Q: What is the target, and where does the binder sit?

A: It is an integron-associated effector binding domain protein from Bacillales. The binder, an antibody Fv, covers a helix and neighbouring strands and loops. All structures and binding effects here, however plausible, are computed rather than measured.

Q: The target sequence is: MAMERHPIRFDQVLTYQVEQRKEDWQEPFSRLESYILEQGVYQNGPVFFAFEPSAENPSTGLFTYYLPVNAPVEPDQGSGFGYVEHFHSGDALTMRQAEQEPDFDAAFKKVQDHAAREGIVIGDRYYCVLLRLYDDVIINLVVPLEGGRPE
The starting antibody is: VH: EVQLVQSGAEVKKPGESLKISCKGSGYRFTNHWIGWVRQMPGKGLEWMGVIFPYFSYIRYSPSFQGQVTISADKSISTAYLQWSSLKASDTAMYYCAREGPGISIFIPHNGLDVWGKGTTVTVSS VL: QSVLTQPPSASGTPGQRVTISCSGSSSNNGKAYVYWYQQLPGTAPKLFIYRNNERPSGVPDRFSGSKSGTSASLAISGLRSEDEADYYCAAGDSKTTSLVFGTGTKVTVL

Modelled complex:
């Protein structure tokens, strides 16, 4: 597995926010699909999500889904959907998972262990980038460095 | 070389269960959407639903939600369509079909580029 | 249930141009890619037009697709006897978050 310092950047990004259990992480994808079909826009990059665990119950938390699209959208206020013209993760460690690790906590633990060995300070937030490349399914775990907030 | 091989014809009675299969070969089975399409005798095509086998992520047409079960066994590169209790109106040809390559894991509809030959299901009392 | 409406039949003599319409709505053809499938008698359907107007490898260039508003069209130029088949359009539909097939058109070569 390769570990890199590689932030992610995307333009014209549809967002969707929901508080849910980690095990429900696939549930919002149909909402994203329905929205882009209604708006007449197309996916223009990999779907990804951020997870911010609840302090009281880390098996739940705030998910933010990100979908790069080919044209701007203007979501209704309060719909859970948003739009970001320029997305940037900030400085981050990226771990490529060639074997498609579905346990995101196990993947995050590997990044935490690497950061500890290298003396790199990271937070507890991560992004999961879901890539379909030729015939491969790849999950990139992107972990921002402490203090490396998106600009 | 990409092929979808479907199980053989079935003759059943109303109320019986049935599970038909679709085995993919010549490509990485888990990384393509596999869909099911019904064609009633003398009628058109009806999309029933689709599965992305890697995550077992399933989407059903509203007309078929709760009427059938779509599943896959990644270890043998096989997708399934299953009824718990057949009706005479389930008499039809059932095709499996693969979606072509795309950039999305969770947003299907990239065109059905490879089709099985179909499984005829006959349900009569 | 969402439906894409096609004429039930179309016909022509060899060498003629035949056009098949596919009428949808803003929830499908108006915003989603349209696909076309040919089904020869007794066989499985085959993808003929991809993403409104693209042809997969092996499909003759006398087959062409187009879309305007909520209506899509398949044209067959230089009609041949082997083109006698059923043709179906398809598109994603936002109201049902599903793929929807058209009602189908039987093309007859006279």
């Amino acid at each position: 597995m390769a570990m890199e310092r590689h932030p992610i950047r995307f333009d014209q990004v549809l967002t969707y926010q929901v508080e849910q259990r980690k095990e429900d992480w696939q549930e919002p994808f149909s909402r994203l699909e329905s929205y882009i079909l209604e708006q007449g826009v197309y996916q223009n990059g990999p779907v990804f999500f951020a997870f911010e665990p609840s302090a009281e119950n880390p098996s739940t938390g705030l998910f933010t889904y990100y979908l790069p699209v080919n044209a701007p959208v203007e979501p209704d206020q309060g719909s859970g959907f948003g739009y970001v013209e320029h997305f940037h993760s900030g400085d981050a460690l990226t771990m490529r998972q060639a074997e498609q690790e579905p346990d995101f906590d196990a993947a995050f633990k590997k990044v935490q262990d690497h950061a500890a060995r290298e003396g790199i300070v990271i937070g507890d937030r991560y992004y999961c980038v879901l890539l379909r490349l030729y015939d491969d399914v790849i999950i990139n775990l992107v972990v921002p460095l402490e203090g490396g907030r998106p600009e | 070389e990409v092929q979808l091989v479907q199980s053989g014809a079935e003759v059943k009675k109303p109320g019986e269960s049935l599970k038909i299969s679709c085995k993919g070969s010549g490509y990485r089975f888990t990384n393509h959407w596999i869909g099911w399409v019904r064609q009633m005798p003398g009628k058109g095509l009806e999309w029933m639903g689709v599965i992305f086998p890697y995550f077992s992520y399933i989407r059903y047409s509203p007309s078929f939600q709760g009427q059938v079960t779509i599943s896959a066994d990644k270890s043998i590169s096989t997708a399934y369509l299953q009824w718990s209790s057949l009706k005479a109106s389930d008499t039809a040809m059932y095709y499996c079909a693969r979606e072509g390559p795309g950039i999305s894991i969770f947003i299907p509809h990239n065109g059905l580029d490879v089709w099985g030959k179909g499984t005829t299901v006959t349900v009569s009392s | 249930q969402s439906v894409l409406t096609q004429p039930p039949s179309a016909s022509g003599t060899p060498g003629q141009r035949v056009t098949i319409s596919c009428s949808g709505s803003s929830s499908n053809n108006g915003k989603a890619y349209v696909y076309w499938y040919q089904q020869l008698p007794g066989t499985a359907p085959k993808l003929f037009i991809y993403r409104n107007n693209e042809r997969p490898s092996g499909v003759p260039d006398r087959f062409s697709g187009s879309k305007s508003g909520t209506s899509a069209s398949l044209a067959i130029s230089g009609l041949r006897s082997e083109d006698e088949a059923d043709y179906y359009c398809a598109a994603g539909d936002s109201k049902t978050t599903s793929l929807v097939f058209g009602t189908g058109t039987k093309v007859t070569v006279l």
Which residues meet?

A: Numbering is sequential along each chain, with H: for heavy, L: for light and no prefix for the target. CDR-H3 reaches between the helix bearing Trp25, Phe29 and Glu33 and the strand bearing Leu130 and Arg132. CDR-H1 and CDR-H2 cover Asp135 to Val137, and the light chain meets Leu37, Glu38 and Tyr42. Each trial builds on the best design so far, the template.

Q: Is the antibody predicted to bind better with H:Asn31→Arg + L:Thr97→Tyr?

A: No, worse. H:Asn31 in CDR-H1 hydrogen-bonds with Arg132 and Asp135, and L:Thr97 in CDR-L3 rests on Glu33. The variant docks differently, with the arginine at Arg9 and Phe10 and the tyrosine at Gln100, Asp135 and Asp136. One or both larger side chains may not fit the original arrangement.

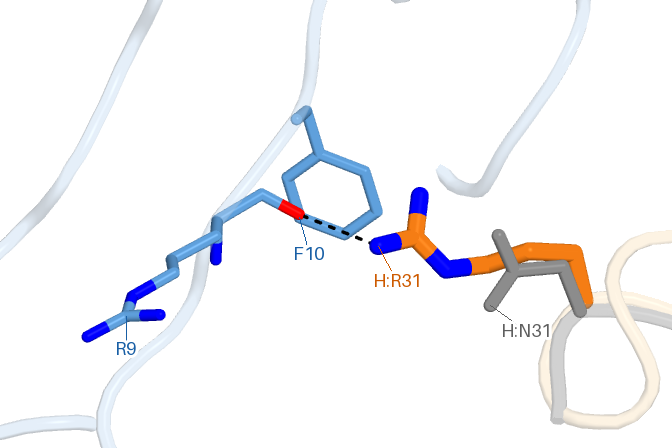
H:Asn31→Arg near Arg9 and Phe10, with the old binder laid onto the new pose, the old side chain gray, the new orange and target residues blue. Here and below, any dashes link polar atoms that lie close in one sampled model; some don't hold up in repeat predictions, and the text doesn't count them.

Q: How would H:Pro101→Asp + L:Tyr33→Gly fare against the template?

A: Likely on par. H:101 in CDR-H3 only grazes Arg132 either way, so the acid makes no salt bridge. In CDR-L1, glycine gives up most of the ring's contact with Tyr42, apparently at little cost.

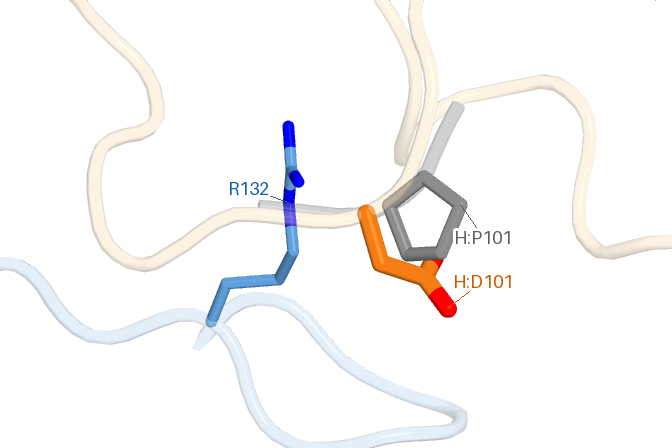
H:Pro101→Asp beside Arg132.

Q: Is H:Asn110→Ser + L:Ser94→Val expected to keep, gain or lose binding?

A: Likely to lose it. L:Ser94 in CDR-L3 lies against Leu37 and Glu38, its backbone bonded to Ser34, while H:Asn110 in CDR-H3 hardly reaches Arg132. The pose changes, taking the valine to Asp135 and the new serine to Tyr134. Neither change can be blamed alone.

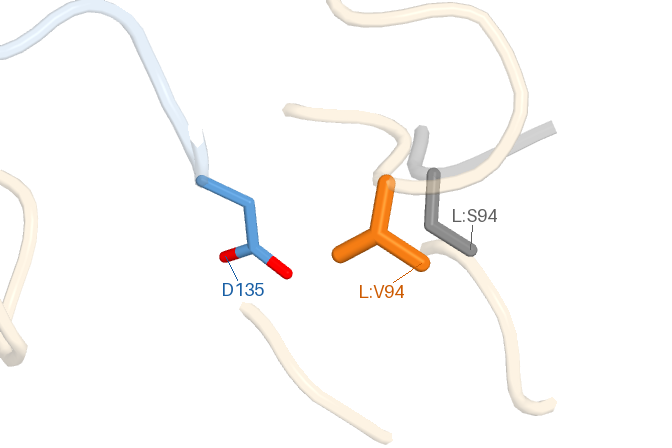
L:Ser94→Val near Asp135, with the old binder laid onto the new pose.

Q: Does H:Phe106→Tyr + L:Tyr33→Trp raise predicted affinity?

A: No, it is about unchanged, though the pose differs. H:Phe106 in CDR-H3 nestles among Trp25, Gln26, Phe29 and Leu130. Tyrosine keeps Gln26 and Phe29 and adds a backbone bond to Arg132, while the tryptophan loses hold of Tyr42.

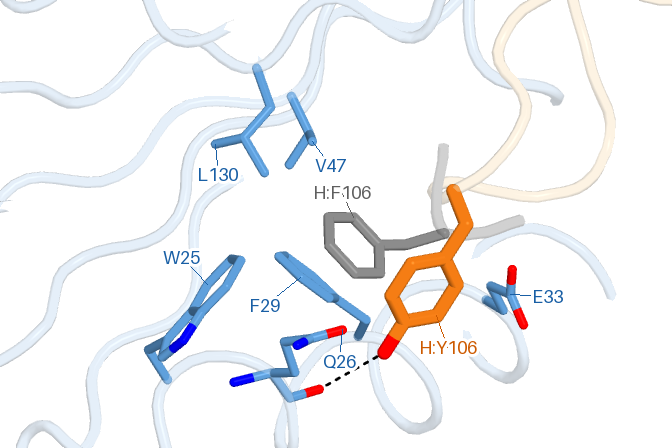
H:Phe106→Tyr with Trp25, Gln26, Phe29 and Leu130.

Q: Does the modelled binding improve with H:Tyr57→Arg + H:Ile107→Thr?

A: No, it is far worse, and no reliable complex emerges. In the template, H:Tyr57 of CDR-H2 lies on Gln26 and Phe29 and bonds to the Ser30 backbone, and H:Ile107 of CDR-H3 touches Glu33, Ile36 and Leu67. Making both more polar plausibly weakens the grip on the helix.

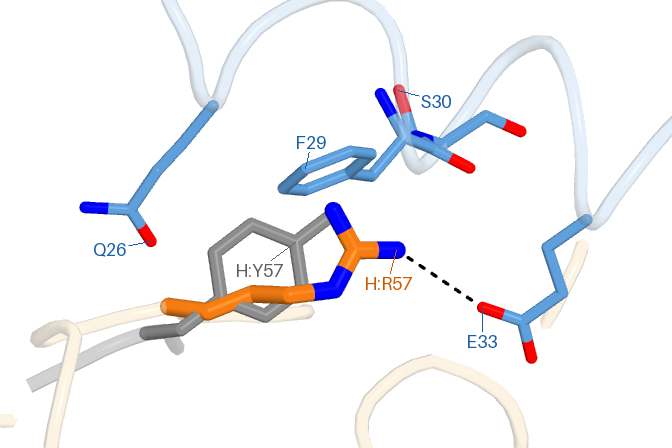
H:Tyr57→Arg with Gln26, Phe29, Ser30 and Glu33.

Q: Were the antibody to carry H:Ser104→Gly + L:Gly92→Pro, how would it fare?

A: Likely far better, and this becomes the template. Glycine in CDR-H3 gives up the serine's hydrogen bonds to Gln43 and Arg132. In CDR-L3, proline meets Leu37 where glycine had no lasting contact. Proline may add nonpolar contact and stiffen its loop, and glycine may let CDR-H3 settle, but their shares are unknown.

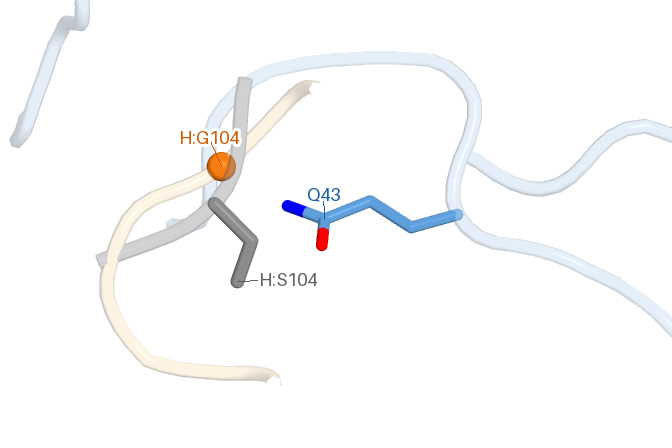
H:Ser104→Gly beside Gln43.

Q: Should H:Ile103→Ala + L:Tyr33→His keep, gain or lose binding?

A: Likely keep it. Alanine in CDR-H3 loses the isoleucine's contacts with Gln43 and Gly45, while histidine lies on Tyr42 as tyrosine does. Both positions seem to contribute little.

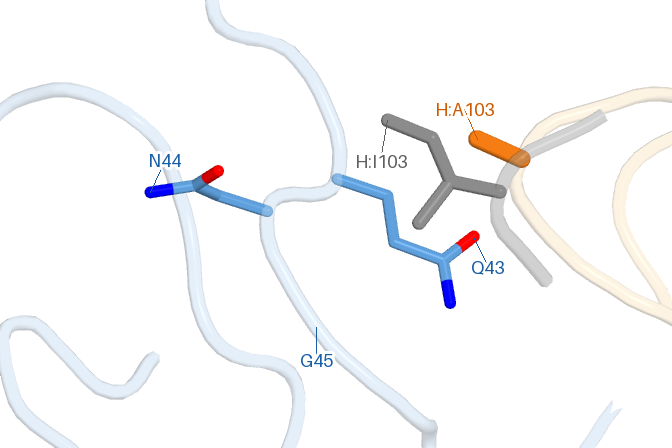
H:Ile103→Ala with Gln43, Asn44 and Gly45.

Q: Is H:Ile105→Tyr + H:Phe106→Leu a predicted gain in affinity?

A: No, a reduction. At H:105 in CDR-H3, tyrosine keeps Arg132 and Val137 but trades Leu130 for Leu131. Leucine at H:106 retains only Phe29, losing Trp25, Gln26 and Leu130. A less well filled hydrophobic patch is a plausible cause.

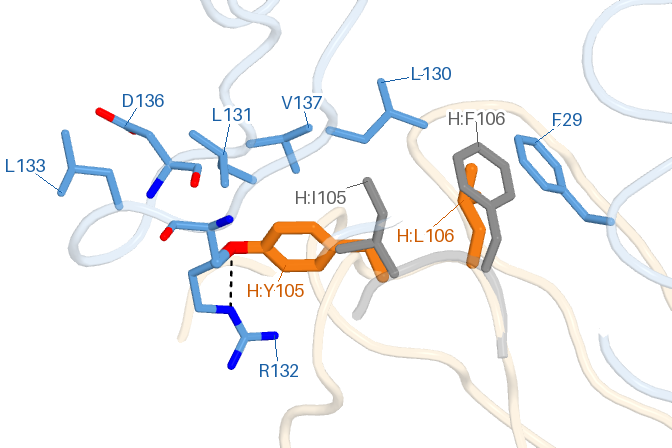
H:Ile105→Tyr + H:Phe106→Leu with Phe29, Leu130, Leu131, Arg132 and Val137.

Q: Is binding computed to be better with H:Asn31→Ser + H:Asn110→His?

A: Yes, better, and both changes join the template. Serine keeps the hydrogen bonds to Arg132 and the Asp135 backbone, though it leaves Val137. Histidine bonds to Glu33, where asparagine has no stable partner. H:His32 also regains a bond to Arg132, and H:Tyr54 adds one to the Gln100 backbone, so the benefit may be spread out.

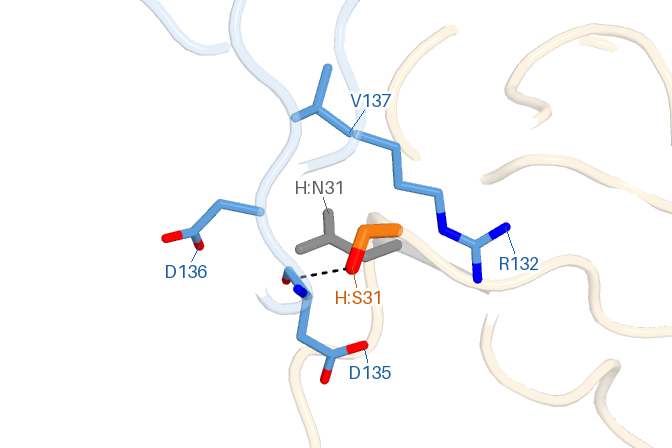
H:Asn31→Ser with Arg132, Asp135, Asp136 and Val137.

Q: How would H:Phe52→Glu + L:Ala32→Asn compare with that template?

A: Likely worse. H:Phe52 in CDR-H2 covers Val137, whereas glutamate leaves it and merely brushes Arg132. The asparagine in CDR-L1 gains contact with Leu37, but CDR-H1 loses several contacts. An acid probably makes a poor substitute for a ring against valine.

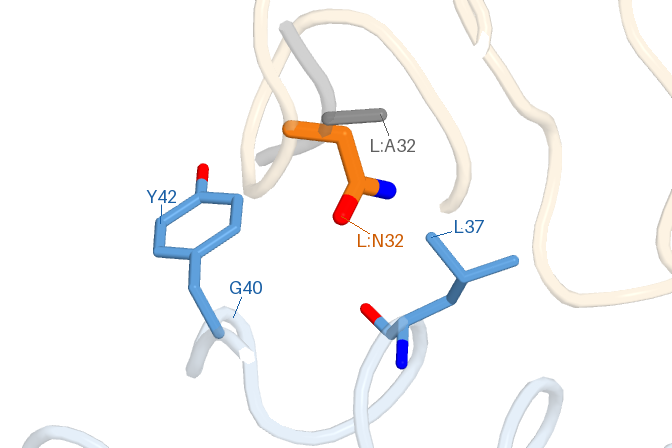
L:Ala32→Asn with Leu37, Gly40 and Tyr42.

Q: What is expected of H:Phe52→Lys + H:Ile105→Arg: binding kept, gained or lost?

A: Likely lost, by a wide margin, with no dependable pose. The template's residues cover Val137 and Leu130 to Arg132. Two positive charges on this largely nonpolar surface, near Arg132, are presumably hard to accommodate.

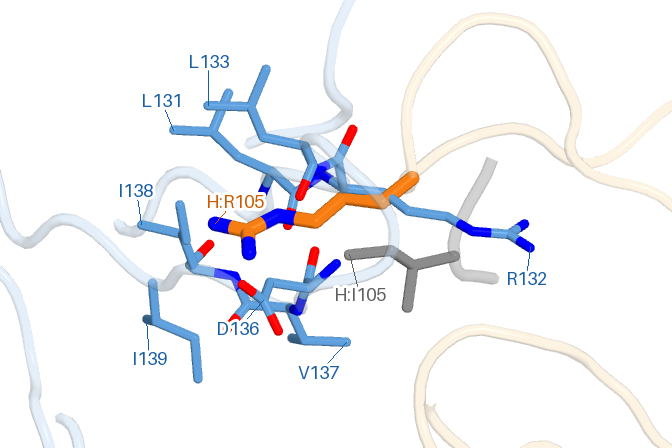
H:Ile105→Arg near Leu131, Arg132 and Val137, with the variant laid onto the earlier design's pose.

Q: Does H:Phe106→Tyr + L:Pro92→Asp increase predicted affinity?

A: No, it falls sharply. Tyrosine keeps the phenylalanine's partners and adds a hydrogen bond to Gln26. Aspartate still touches Leu37, but sets a charge against it and removes proline's rigidity, and the H:His110 bond to Glu33 disappears. Since this tyrosine is tolerated earlier, albeit in another pose, aspartate is the likelier cause.

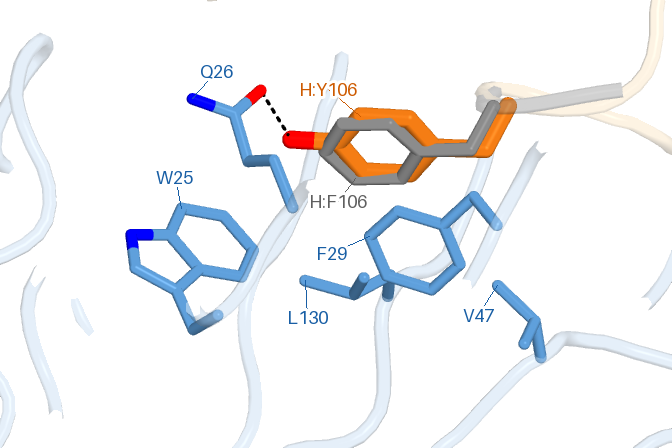
H:Phe106→Tyr with Trp25, Gln26, Phe29, Val47 and Leu130.

Q: Is the antibody predicted to bind better with H:Ser31→Asn + L:Thr97→Val?

A: No, about the same. Asparagine keeps serine's hydrogen bonds and adds packing on Asp135 and Val137. Valine, shaped like threonine, still touches Glu33 and Ser34. The H:His110 bond to Glu33 is absent here too, so it does not look essential.

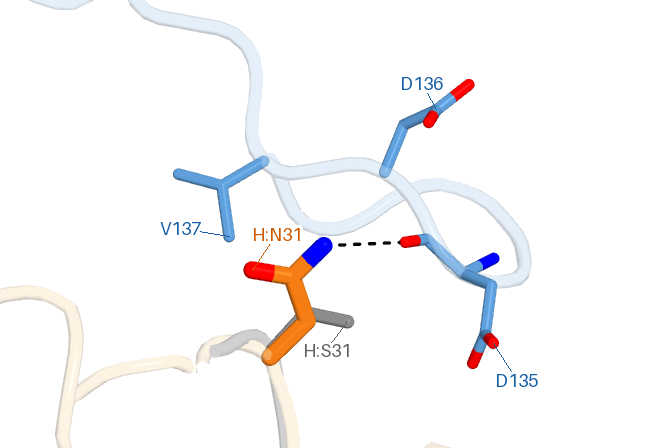
H:Ser31→Asn with Asp135, Asp136 and Val137.

Q: How would the antibody fare with H:Ser31→Asn + H:Tyr54→Leu?

A: Likely worse. H:Tyr54 in CDR-H2 bonds to the Glu99 and Gln100 backbone and lies against Gln100, Val137 and Ile139. Leucine, lacking ring and hydroxyl, keeps only Val137. The asparagine retains its bonds and seems harmless in the previous trial, which points to the lost tyrosine.

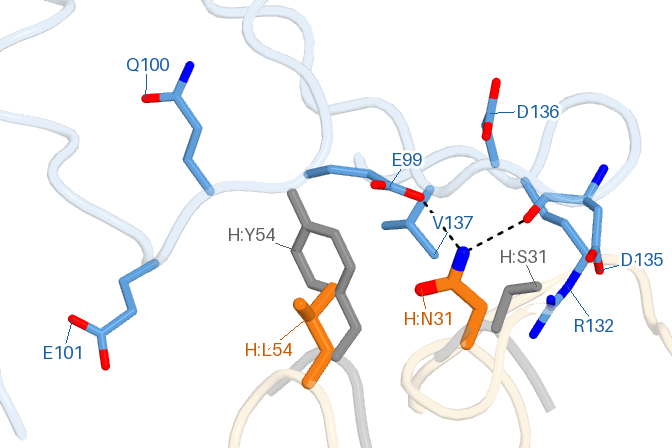
H:Ser31→Asn + H:Tyr54→Leu with Glu99, Gln100, Arg132, Asp135 and Val137.

Q: Is H:Ile107→Phe + L:Pro92→Leu expected to keep, gain or lose binding?

A: Likely to lose a great deal. Phenylalanine adds Leu32 and Gln43 to the isoleucine's Glu33 and Leu67, and leucine reaches Glu33 as well as Leu37. Yet heavy-chain hydrogen bonds to Arg132 and Gln100 vanish. The extra bulk may push the antibody out of register.

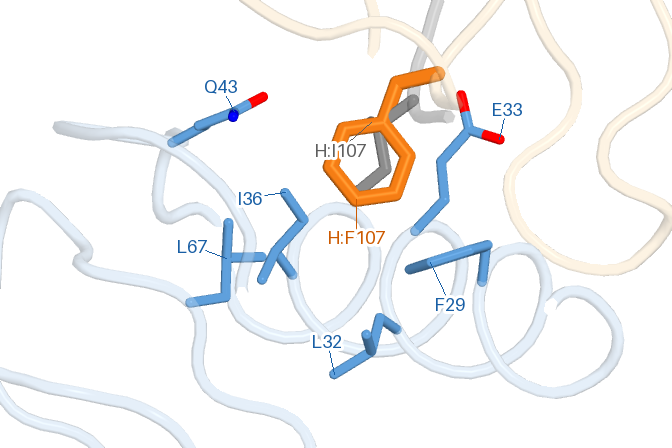
H:Ile107→Phe with Leu32, Glu33, Gln43 and Leu67.

Q: Is L:Tyr33→Phe + L:Asp93→Tyr a modelled gain in affinity?

A: No, affinity is about unchanged. Phenylalanine still lies on Tyr42, so the hydroxyl seems dispensable. L:93 in CDR-L3 only skims Leu37 with either side chain.

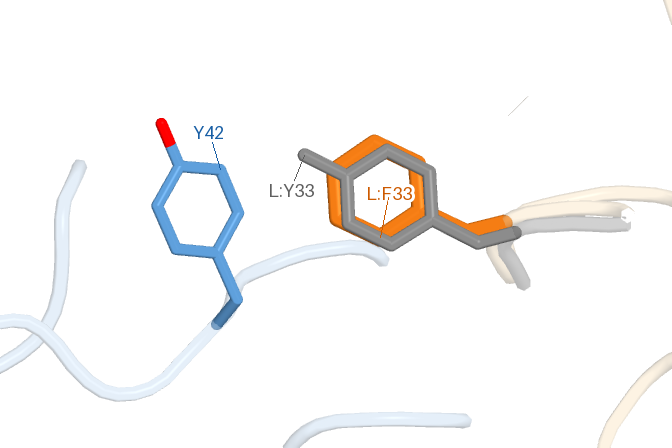
L:Tyr33→Phe beside Tyr42.

Q: Does predicted binding improve with H:Tyr57→Phe + L:Ser94→Ile?

A: No, it is far worse. Phenylalanine keeps Gln26 and adds Phe29. Isoleucine preserves serine's packing and backbone bond to Ser34, but loses the hydrogen bond to Glu38, and heavy-chain bonds to Gln100, Arg132 and Asp135 also go. Together with the earlier valine, this suggests L:94 prefers a small polar residue, though H:57 may share the blame.

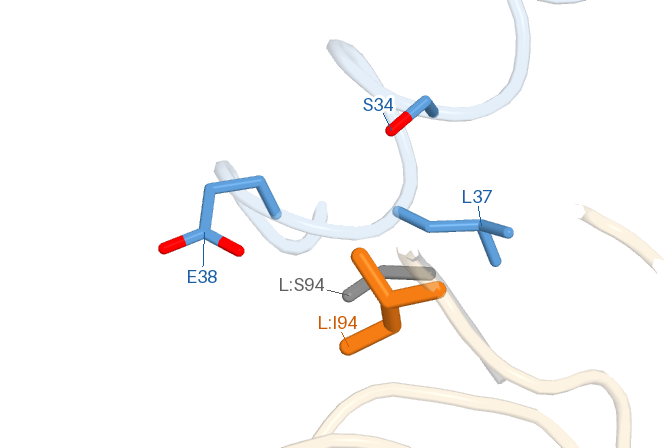
L:Ser94→Ile with Ser34, Leu37 and Glu38.

Q: Which design is best overall?

A: The template carrying H:Asn31→Ser + H:Ser104→Gly + H:Asn110→His + L:Gly92→Pro. It is predicted to bind far better than the start, with a confidently modelled interface.
Its sequence is: VH: EVQLVQSGAEVKKPGESLKISCKGSGYRFTSHWIGWVRQMPGKGLEWMGVIFPYFSYIRYSPSFQGQVTISADKSISTAYLQWSSLKASDTAMYYCAREGPGIGIFIPHHGLDVWGKGTTVTVSS VL: QSVLTQPPSASGTPGQRVTISCSGSSSNNGKAYVYWYQQLPGTAPKLFIYRNNERPSGVPDRFSGSKSGTSASLAISGLRSEDEADYYCAAPDSKTTSLVFGTGTKVTVL

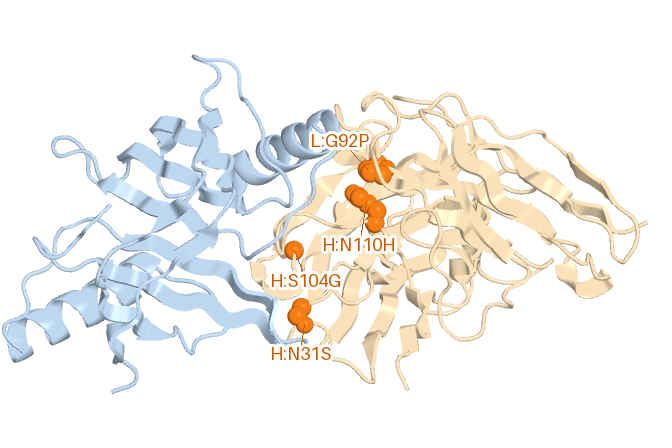
The final complex, with the target pale blue, the binder pale orange and the side chains that differ from the start as orange spheres.

Q: What does this target want from a binder?

A: With the caveat that every change comes paired, the predictions favor a close-fitting nonpolar core: isoleucine at H:105 on the Leu130 strand, an aromatic ring at H:106 against Trp25 and Phe29, isoleucine at H:107 by Leu67, and phenylalanine at H:52 on Val137. They favor glycine at H:104 together with proline at L:92, which meets Leu37.

Around that core, they favor tyrosines at H:54 and H:57, serine at L:94 by Glu38, and serine or asparagine at H:31 by Asp135, with histidine at H:110 facing Glu33. L:33 accepts varied side chains, and H:101, H:103 and L:93 also look forgiving. The things to avoid are charges at H:52, H:105 or L:92, extra bulk at H:107 and L:92, and branched nonpolar residues at L:94, even where they add contacts.